Antibody side chains against a Populus DUF4371 domain

The site on this DUF4371 domain-containing protein from Populus mixed oily side chains with polar and charged ones, mostly on helices. The chemical problem for an antibody Fv was to cover the former without leaving the latter short of partners.

Target: MEDQMFQILRLSYDCLDDSGQQCFVYCALFDERHKIVKGVLIESFIKEGIIKEMSRQATLDNGHSILDRLENVCLLERIDGGSVVKMHDLLRDMVIQILDEYSLVTSIFINTIMHNFLNRLS

Starting Fv: VH: EVQLLESGPGLVKPSQTLSLTCTVSGGSVRNFFYLWSWIRQHPGKGLEWIGYINAEEITVYNPSLKSRVAMSVDTSKNQFSLTLSSVTAADTAVYYCARYNILKPSSVIWGQGTLVTVSS VL: DIQMTQSPSSLSASVGDRVTIACRASQSIRNHLNWYQQKPGKAPKLLIYAASNLQSGVPSRFSGSGSGTDFTLTISSVRPEDFATYFCQQLYSPTWTFGQGTKVDIK

The two are predicted to dock like this:
């Protein structure tokens, strides 16, 4: 059951475009105990260059569209009426596997990414 | 569609500093998951990796060039740049910029290349 | 640094021949190896990533195999458009290296 669920979720991830995959992996950098307001998350996507800037409204609409897709394929969990999202622990483990699978993510870049991310939360 | 375009002088005199810029269109140089790389190819020879930089300006350089190489990112112009100091005729090459995605090894993008000749 | 050695440095082949190019790493790079095709005056084109995965849009006559230190690019039946130079690249170390290249000429 869990192995079949993991395979379905991995397929959903693999079918995302680059922005969707990047947004999903970026969400895994948040502490699992944190619930994330969608507005804050979209601003982070803009700041990190993960989504393309257009007009202000079009950029926000694109960010919400990406989050909706992630929620609809169960890669993110809706909470508090849909204004907040959370990543399930199984999916965080999937992100770790994805990062370990690809050689372009070296220990230096993983440590730097995590260090910079933790500094932004403080 | 993301495109990379190299620019800079085609001719540089010996002992001067070579400066090249890669302009990124259709995407952001500031992307958290990308490595921005320079690679060169000497006439009639193979590819030599020069280095890469990320949007946080963390760099890794080819050890054989490290003492002469610097790279930078300009997010306001959506560009990343290479300088190579104290050039000689041995630095004559076609210089390429490239983008690597740390999440997707299949997603590598190359610029068209620009020839730099070092001659008096 | 991880040295990448390609063999042969050049070869001649007739259309329809099976072509095999070897790439050897000086130490294990697991499967973190790309293969590129380059034609004169053009940027390299990715053919194979992670040692054996065919890039989208690349003909199925191209294949990659190997892991650890010994890698092979194979063209099962060479076509006129395949006469080019081929490079391997390791991406296992933080400091990337290319093989010196293998030129495939028409016989």
């Amino acid at each position: 059951m869990e192995d079949q669920m993991f395979q379905i979720l991995r397929l959903s991830y693999d079918c995302l475009d680059d922005s969707g995959q990047q947004c999903f992996v970026y969400c895994a950098l948040f502490d699992e105990r944190h619930k994330i307001v969608k507005g804050v998350l979209i601003e982070s996507f803009i700041k990190e260059g993960i989504i393309k800037e257009m007009s202000r409204q079009a950029t926000l609409d694109n960010g919400h569209s990406i989050l909706d897709r992630l929620e609809n394929v169960c890669l993110l969990e809706r909470i508090d009426g849909g204004s907040v999202v959370k990543m399930h622990d199984l999916l965080r483990d999937m992100v770790i596997q994805i990062l370990d699978e690809y050689s372009l993510v070296t220990s230096i870049f993983i440590n730097t990414i995590m260090h910079n991310f933790l500094n932004r939360l403080s | 569609e993301v495109q990379l375009l190299e620019s800079g002088p085609g001719l540089v005199k010996p002992s001067q500093t070579l400066s090249l810029t890669c302009t990124v269109s259709g995407g952001s140089v500031r992307n958290f998951f990308y490595l921005w790389s320079w690679i060169r190819q000497h006439p009639g020879k193979g590819l030599e990796w020069i280095g890469y930089i990320n949007a946080e300006e963390i760099t890794v350089y080819n050890p054989s060039l490290k003492s002469r190489v610097a790279m930078s990112v300009d997010t306001s112009k959506n560009q990343f740049s290479l300088t190579l100091s104290s050039v000689t005729a041995a630095d004559t090459a076609v210089y390429y910029c490239a983008r690597y995605n740390i999440l997707k090894p299949s997603s590598v993008i190359w610029g068209q290349g620009t020839l730099v000749t070092v001659s008096s | 640094d991880i040295q990448m050695t390609q063999s042969p440095s050049s070869l001649s082949a007739s259309v329809g021949d099976r072509v095999t190019i070897a790439c050897r790493a000086s130490q294990s790079i697991r499967n973190h190896l790309n293969w590129y095709q380059q034609k004169p005056g053009k940027a390299p084109k990715l053919l194979i990533y992670a040692a054996s995965n065919l890039q989208s849009g690349v003909p199925s006559r191209f294949s990659g195999s190997g892991s650890g230190t010994d890698f092979t690019l194979t063209i099962s039946s060479v076509r006129p458009e395949d006469f080019a130079t081929y490079f391997c690249q390791q991406l296992y170390s933080p400091t990337w290296t290319f093989g010196q290249g293998t030129k495939v000429d028409i016989k």

All structures were modelled, and every statement about binding is a prediction drawn from them, not a measurement. Binder residues are marked heavy or light and numbered sequentially along each chain; unmarked residues are the target's. The parent was the best design at the time.

The first variant had threonine in place of light His32 and asparagine in place of light Pro94, and its affinity was estimated to be far higher than the starting design's. Proline had made no steady contact, whereas asparagine hydrogen-bonded to Thr106 and its backbone. Light Thr32 only grazed Ser103, where histidine had packed. The new bonds plausibly helped, though neither replacement was tested alone. This became the parent.

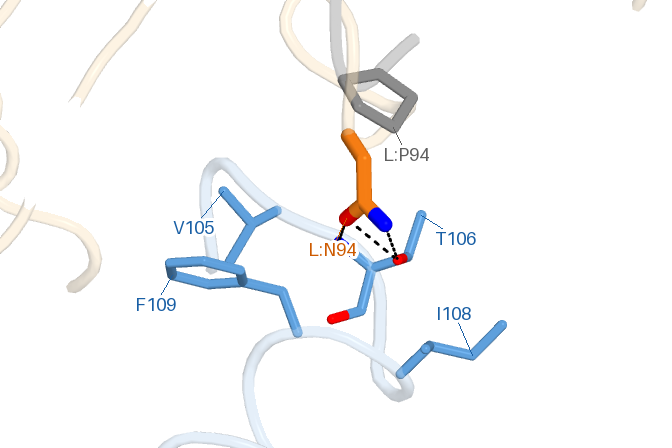
Asparagine (orange) in place of light Pro94 (gray), with target Val105, Thr106, Ile108 and Phe109 (blue). Here and below, any dashes link polar atoms that lie close in one sampled model; the description keeps to bonds found in a majority of the models.

Grafting on alanine in place of heavy Leu103 and glutamine in place of light Leu91 greatly loosened the predicted grip. The heavy leucine had packed against Gln22 and Val25, the light one against Leu104. Their successors made backbone hydrogen bonds to Tyr13 and Leu104 respectively, apparently poor compensation for the lost nonpolar contact.

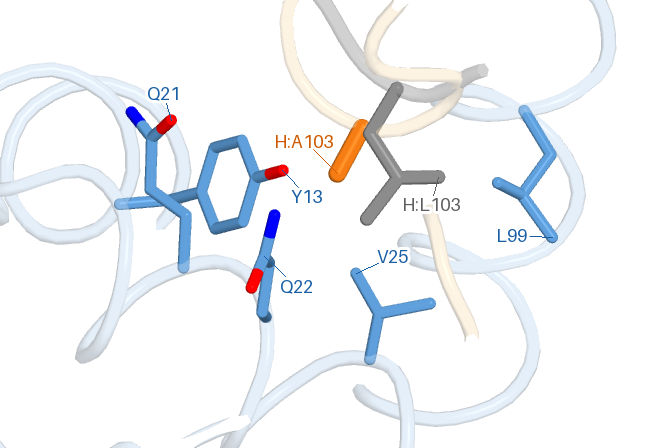
Alanine in place of heavy Leu103, with target Tyr13, Gln22 and Val25.

For threonine in place of heavy Leu103 and serine in place of light Asn94, predicted binding moved sharply downward. Threonine kept Val25 and made a backbone hydrogen bond to Tyr13, but lost Gln22. Serine gave up the bonds to Thr106 and merely brushed Ser107. Either shorter side chain may have lacked the reach.

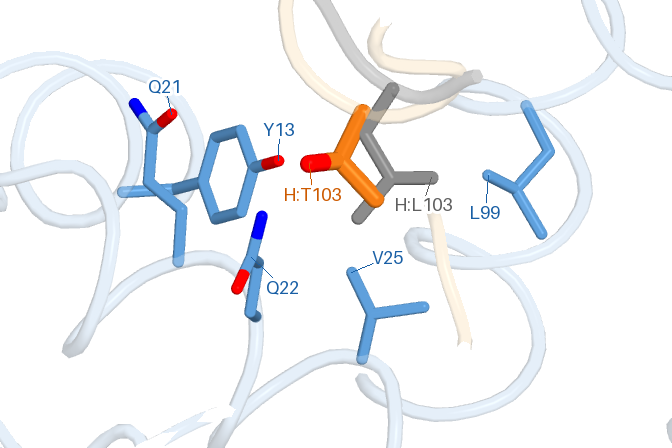
Threonine in place of heavy Leu103, with target Tyr13, Gln22 and Val25.

Owing jointly to leucine in place of heavy Phe33 and isoleucine in place of heavy Asn54, the modelled interaction was reinforced. Isoleucine packed against Ile113, which asparagine had scarcely reached, a sensible match of oily groups. Leucine kept Gln22 and Val25 but released Tyr26 and Ile50, while neighbouring heavy Phe32 gained Tyr26 and Phe109. Both replacements passed into the new parent.

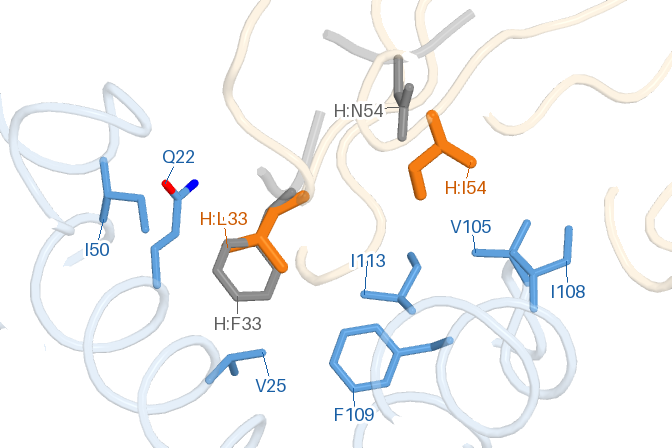
Leucine in place of heavy Phe33 and isoleucine in place of heavy Asn54, with target Gln22, Val25, Ile50 and Ile113.

With asparagine in place of heavy Tyr52, the binder was predicted to hold the target much less firmly. The tyrosine had rested on Val105, and the smaller, polar amide found no steady partner. A new salt bridge from heavy Glu56 to Arg120 evidently did not make up for this.

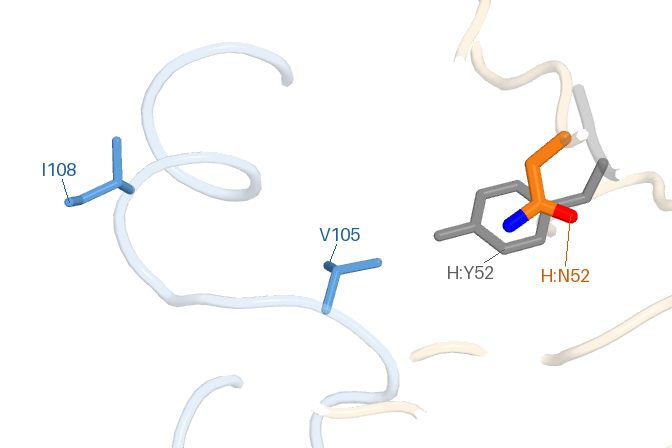
Asparagine in place of heavy Tyr52, with target Val105 and Ile108.

The variant with phenylalanine in place of heavy Leu33 and leucine in place of light Asn94 had a lower estimated affinity than the parent. The ring added Tyr26, Ile50 and Phe109, but heavy Phe32 lost Leu29 and heavy Tyr52 lost Val105. Light Leu94 packed on Val105 and Ile108 but could not supply the hydrogen bond that asparagine by then made to Ser107. Extra packing at the replaced positions may have cost contacts elsewhere.

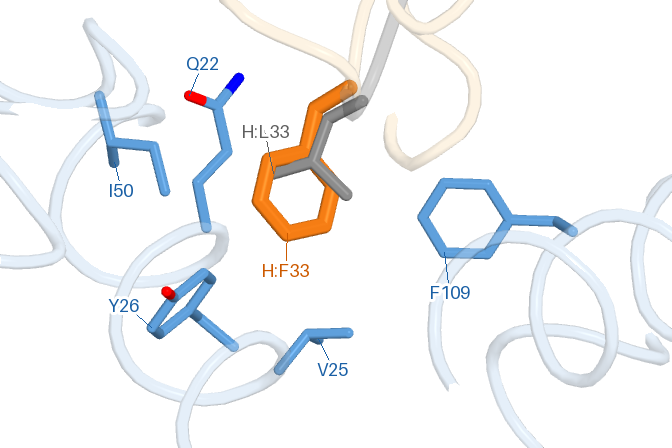
Phenylalanine in place of heavy Leu33, with target Gln22, Val25, Tyr26, Ile50 and Phe109.

Introducing tyrosine in place of heavy Leu35 and histidine in place of light Asn94 left the predicted grip much looser. Tyrosine lost leucine's packing on Val105 and only skimmed Leu104. Histidine lost Ser107 and Ile108, hardly meeting Val105. Neither ring seemed to fit.

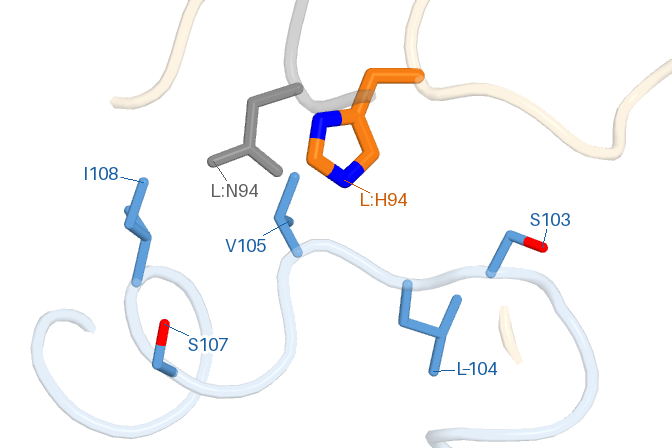
Histidine in place of light Asn94, with target Val105, Ser107 and Ile108.

For isoleucine in place of heavy Leu35, the direction of predicted binding was upward. Both isomers packed on Val105, so that contact alone did not explain the gain. Branching nearer the backbone may have resettled the neighbours: heavy Tyr52 gained Ile108, heavy Ile54 gained Val105 while losing Ile113, and heavy Leu33 traded Val25 for Phe109. This variant became the parent.

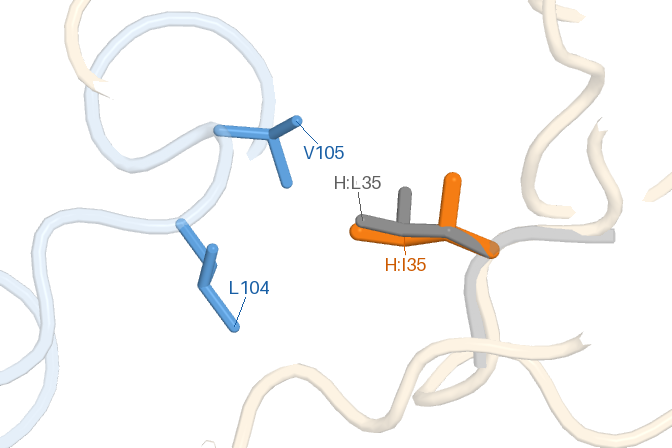
Isoleucine in place of heavy Leu35, with target Leu104 and Val105.

With valine in place of heavy Ile35 and serine in place of light Thr32, the modelled interaction was severely undermined. Each side chain lost a methyl group, and packing on Val105 and Ser103 respectively dwindled to a graze. Heavy Pro105 also lost Leu104, suggesting little tolerance for gaps here.

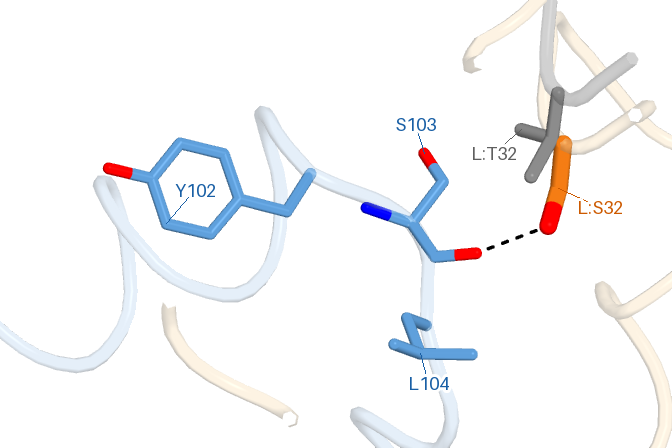
Serine in place of light Thr32, with target Tyr102, Ser103 and Leu104.

Given glutamate in place of light Leu91, the binder was expected to hold on far less firmly. Packing on Leu104 gave way to a backbone hydrogen bond with Ser103. A carboxylate is costly to strip of water and probably suited this oily neighbour poorly, consistent with the earlier glutamine variant.

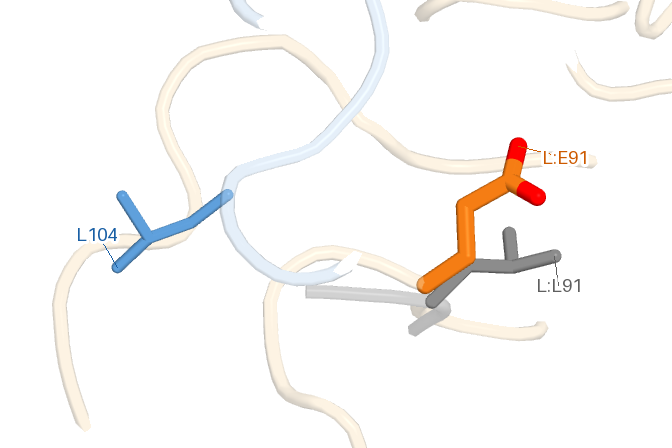
Glutamate in place of light Leu91, with target Leu104.

The variant carrying leucine in place of heavy Phe32 and isoleucine in place of heavy Pro105 had an estimated affinity far below the parent's. Phenylalanine had spanned Tyr26, Leu29, Ile50 and Phe109, whereas leucine reached only Ile113. Proline had lain against Tyr102 and Leu104, whereas isoleucine made no lasting contact. Being nonpolar was apparently not enough without the matching shape.

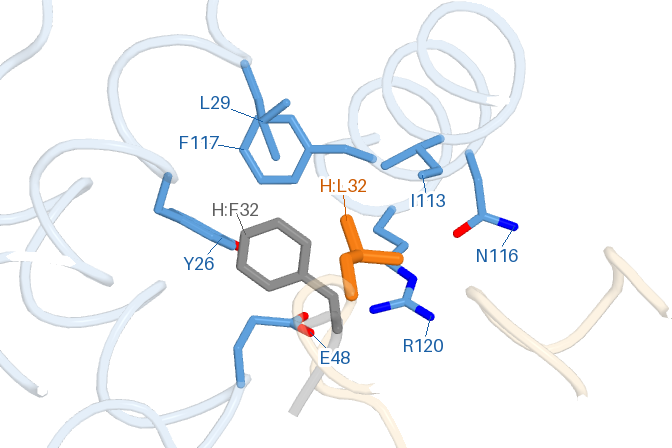
Leucine in place of heavy Phe32, with target Tyr26, Leu29 and Ile113.

Grafting on glutamine in place of heavy Arg30 left the predicted grip about the same. Arginine's hydrogen bond to the Lys47 backbone gave way to glancing contact with Lys47 and Glu48. Either that bond mattered little, or heavy Phe32's new contacts with Val25 and Glu48 offset it. The parent was retained.

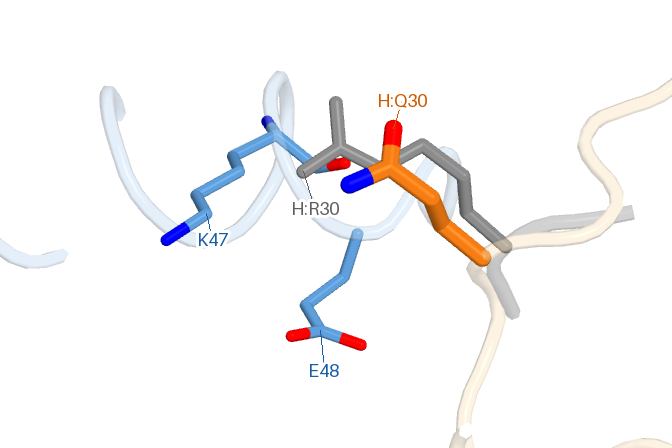
Glutamine in place of heavy Arg30, with target Lys47 and Glu48.

For tyrosine in place of heavy Leu33 and histidine in place of heavy Tyr52, predicted binding went steeply downward. Heavy Tyr33 hydrogen-bonded to the backbone of Gln22 and Tyr26 and added Val25 and Ile50, but lost Phe109. Histidine dropped Val105 and Ile108, and heavy Ile35 also lost Val105. As in the heavy Asn52 variant, uncovering this patch was a likely cause.

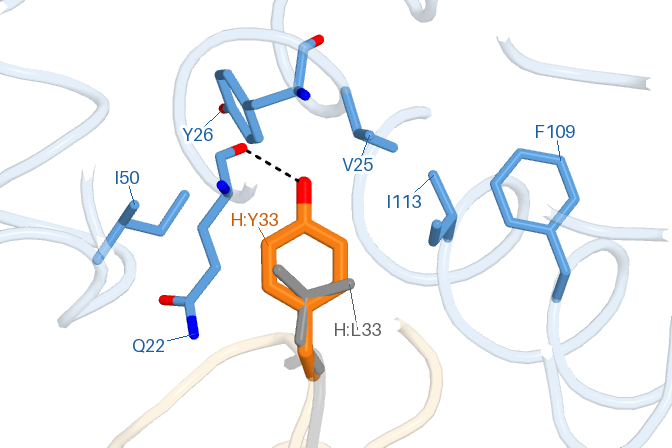
Tyrosine in place of heavy Leu33, with target Gln22, Val25, Tyr26, Ile50 and Phe109.

With tyrosine in place of heavy Phe32 and phenylalanine in place of heavy Leu103, the computed interaction was greatly weakened. The model could not place this binder reliably, so its contacts remained unknown. Both original residues had packed against the target, and crowding by larger groups was only a guess.

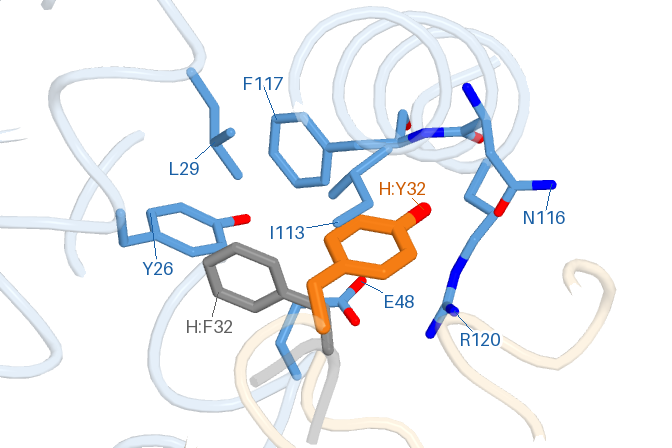
Tyrosine in place of heavy Phe32, with target Tyr26, Leu29 and Ile113.

The best design overall carried heavy Leu33, Ile35 and Ile54 with light Thr32 and Asn94. Its interface was modelled confidently, and its predicted binding was far stronger than at the start.

Final Fv: VH: EVQLLESGPGLVKPSQTLSLTCTVSGGSVRNFLYIWSWIRQHPGKGLEWIGYIIAEEITVYNPSLKSRVAMSVDTSKNQFSLTLSSVTAADTAVYYCARYNILKPSSVIWGQGTLVTVSS VL: DIQMTQSPSSLSASVGDRVTIACRASQSIRNTLNWYQQKPGKAPKLLIYAASNLQSGVPSRFSGSGSGTDFTLTISSVRPEDFATYFCQQLYSNTWTFGQGTKVDIK

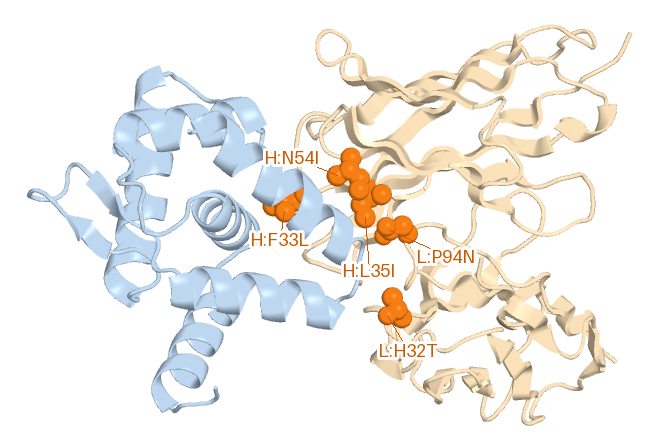
The final complex, with the target pale blue, the binder pale orange and side chains differing from the start as orange spheres.

The predictions favored closely fitted nonpolar cover for Val105 and Ile108, supplied by heavy Ile35, Tyr52 and Ile54, and for Leu104, supplied by light Leu91 and heavy Pro105. They also favored phenylalanine at heavy 32 against Tyr26, Leu29, Ile50 and Phe109, leucine beside it at heavy 33, and leucine at heavy 103 against Gln22 and Val25. Light Thr32 and Asn94 served best as compact polar residues, although the latter finally just packed on Ile108. Heavy Asn31 and Tyr34 hydrogen-bonded to Gln22 and heavy Lys104 paired with Asp18, but none was varied; heavy 30 tolerated glutamine. On evidence that often came from paired replacements, the predictions argued against shortening the packing side chains, adding rings at heavy 33, 35 or 103, and trading nonpolar contact for polar or charged groups at heavy 52 or light 91.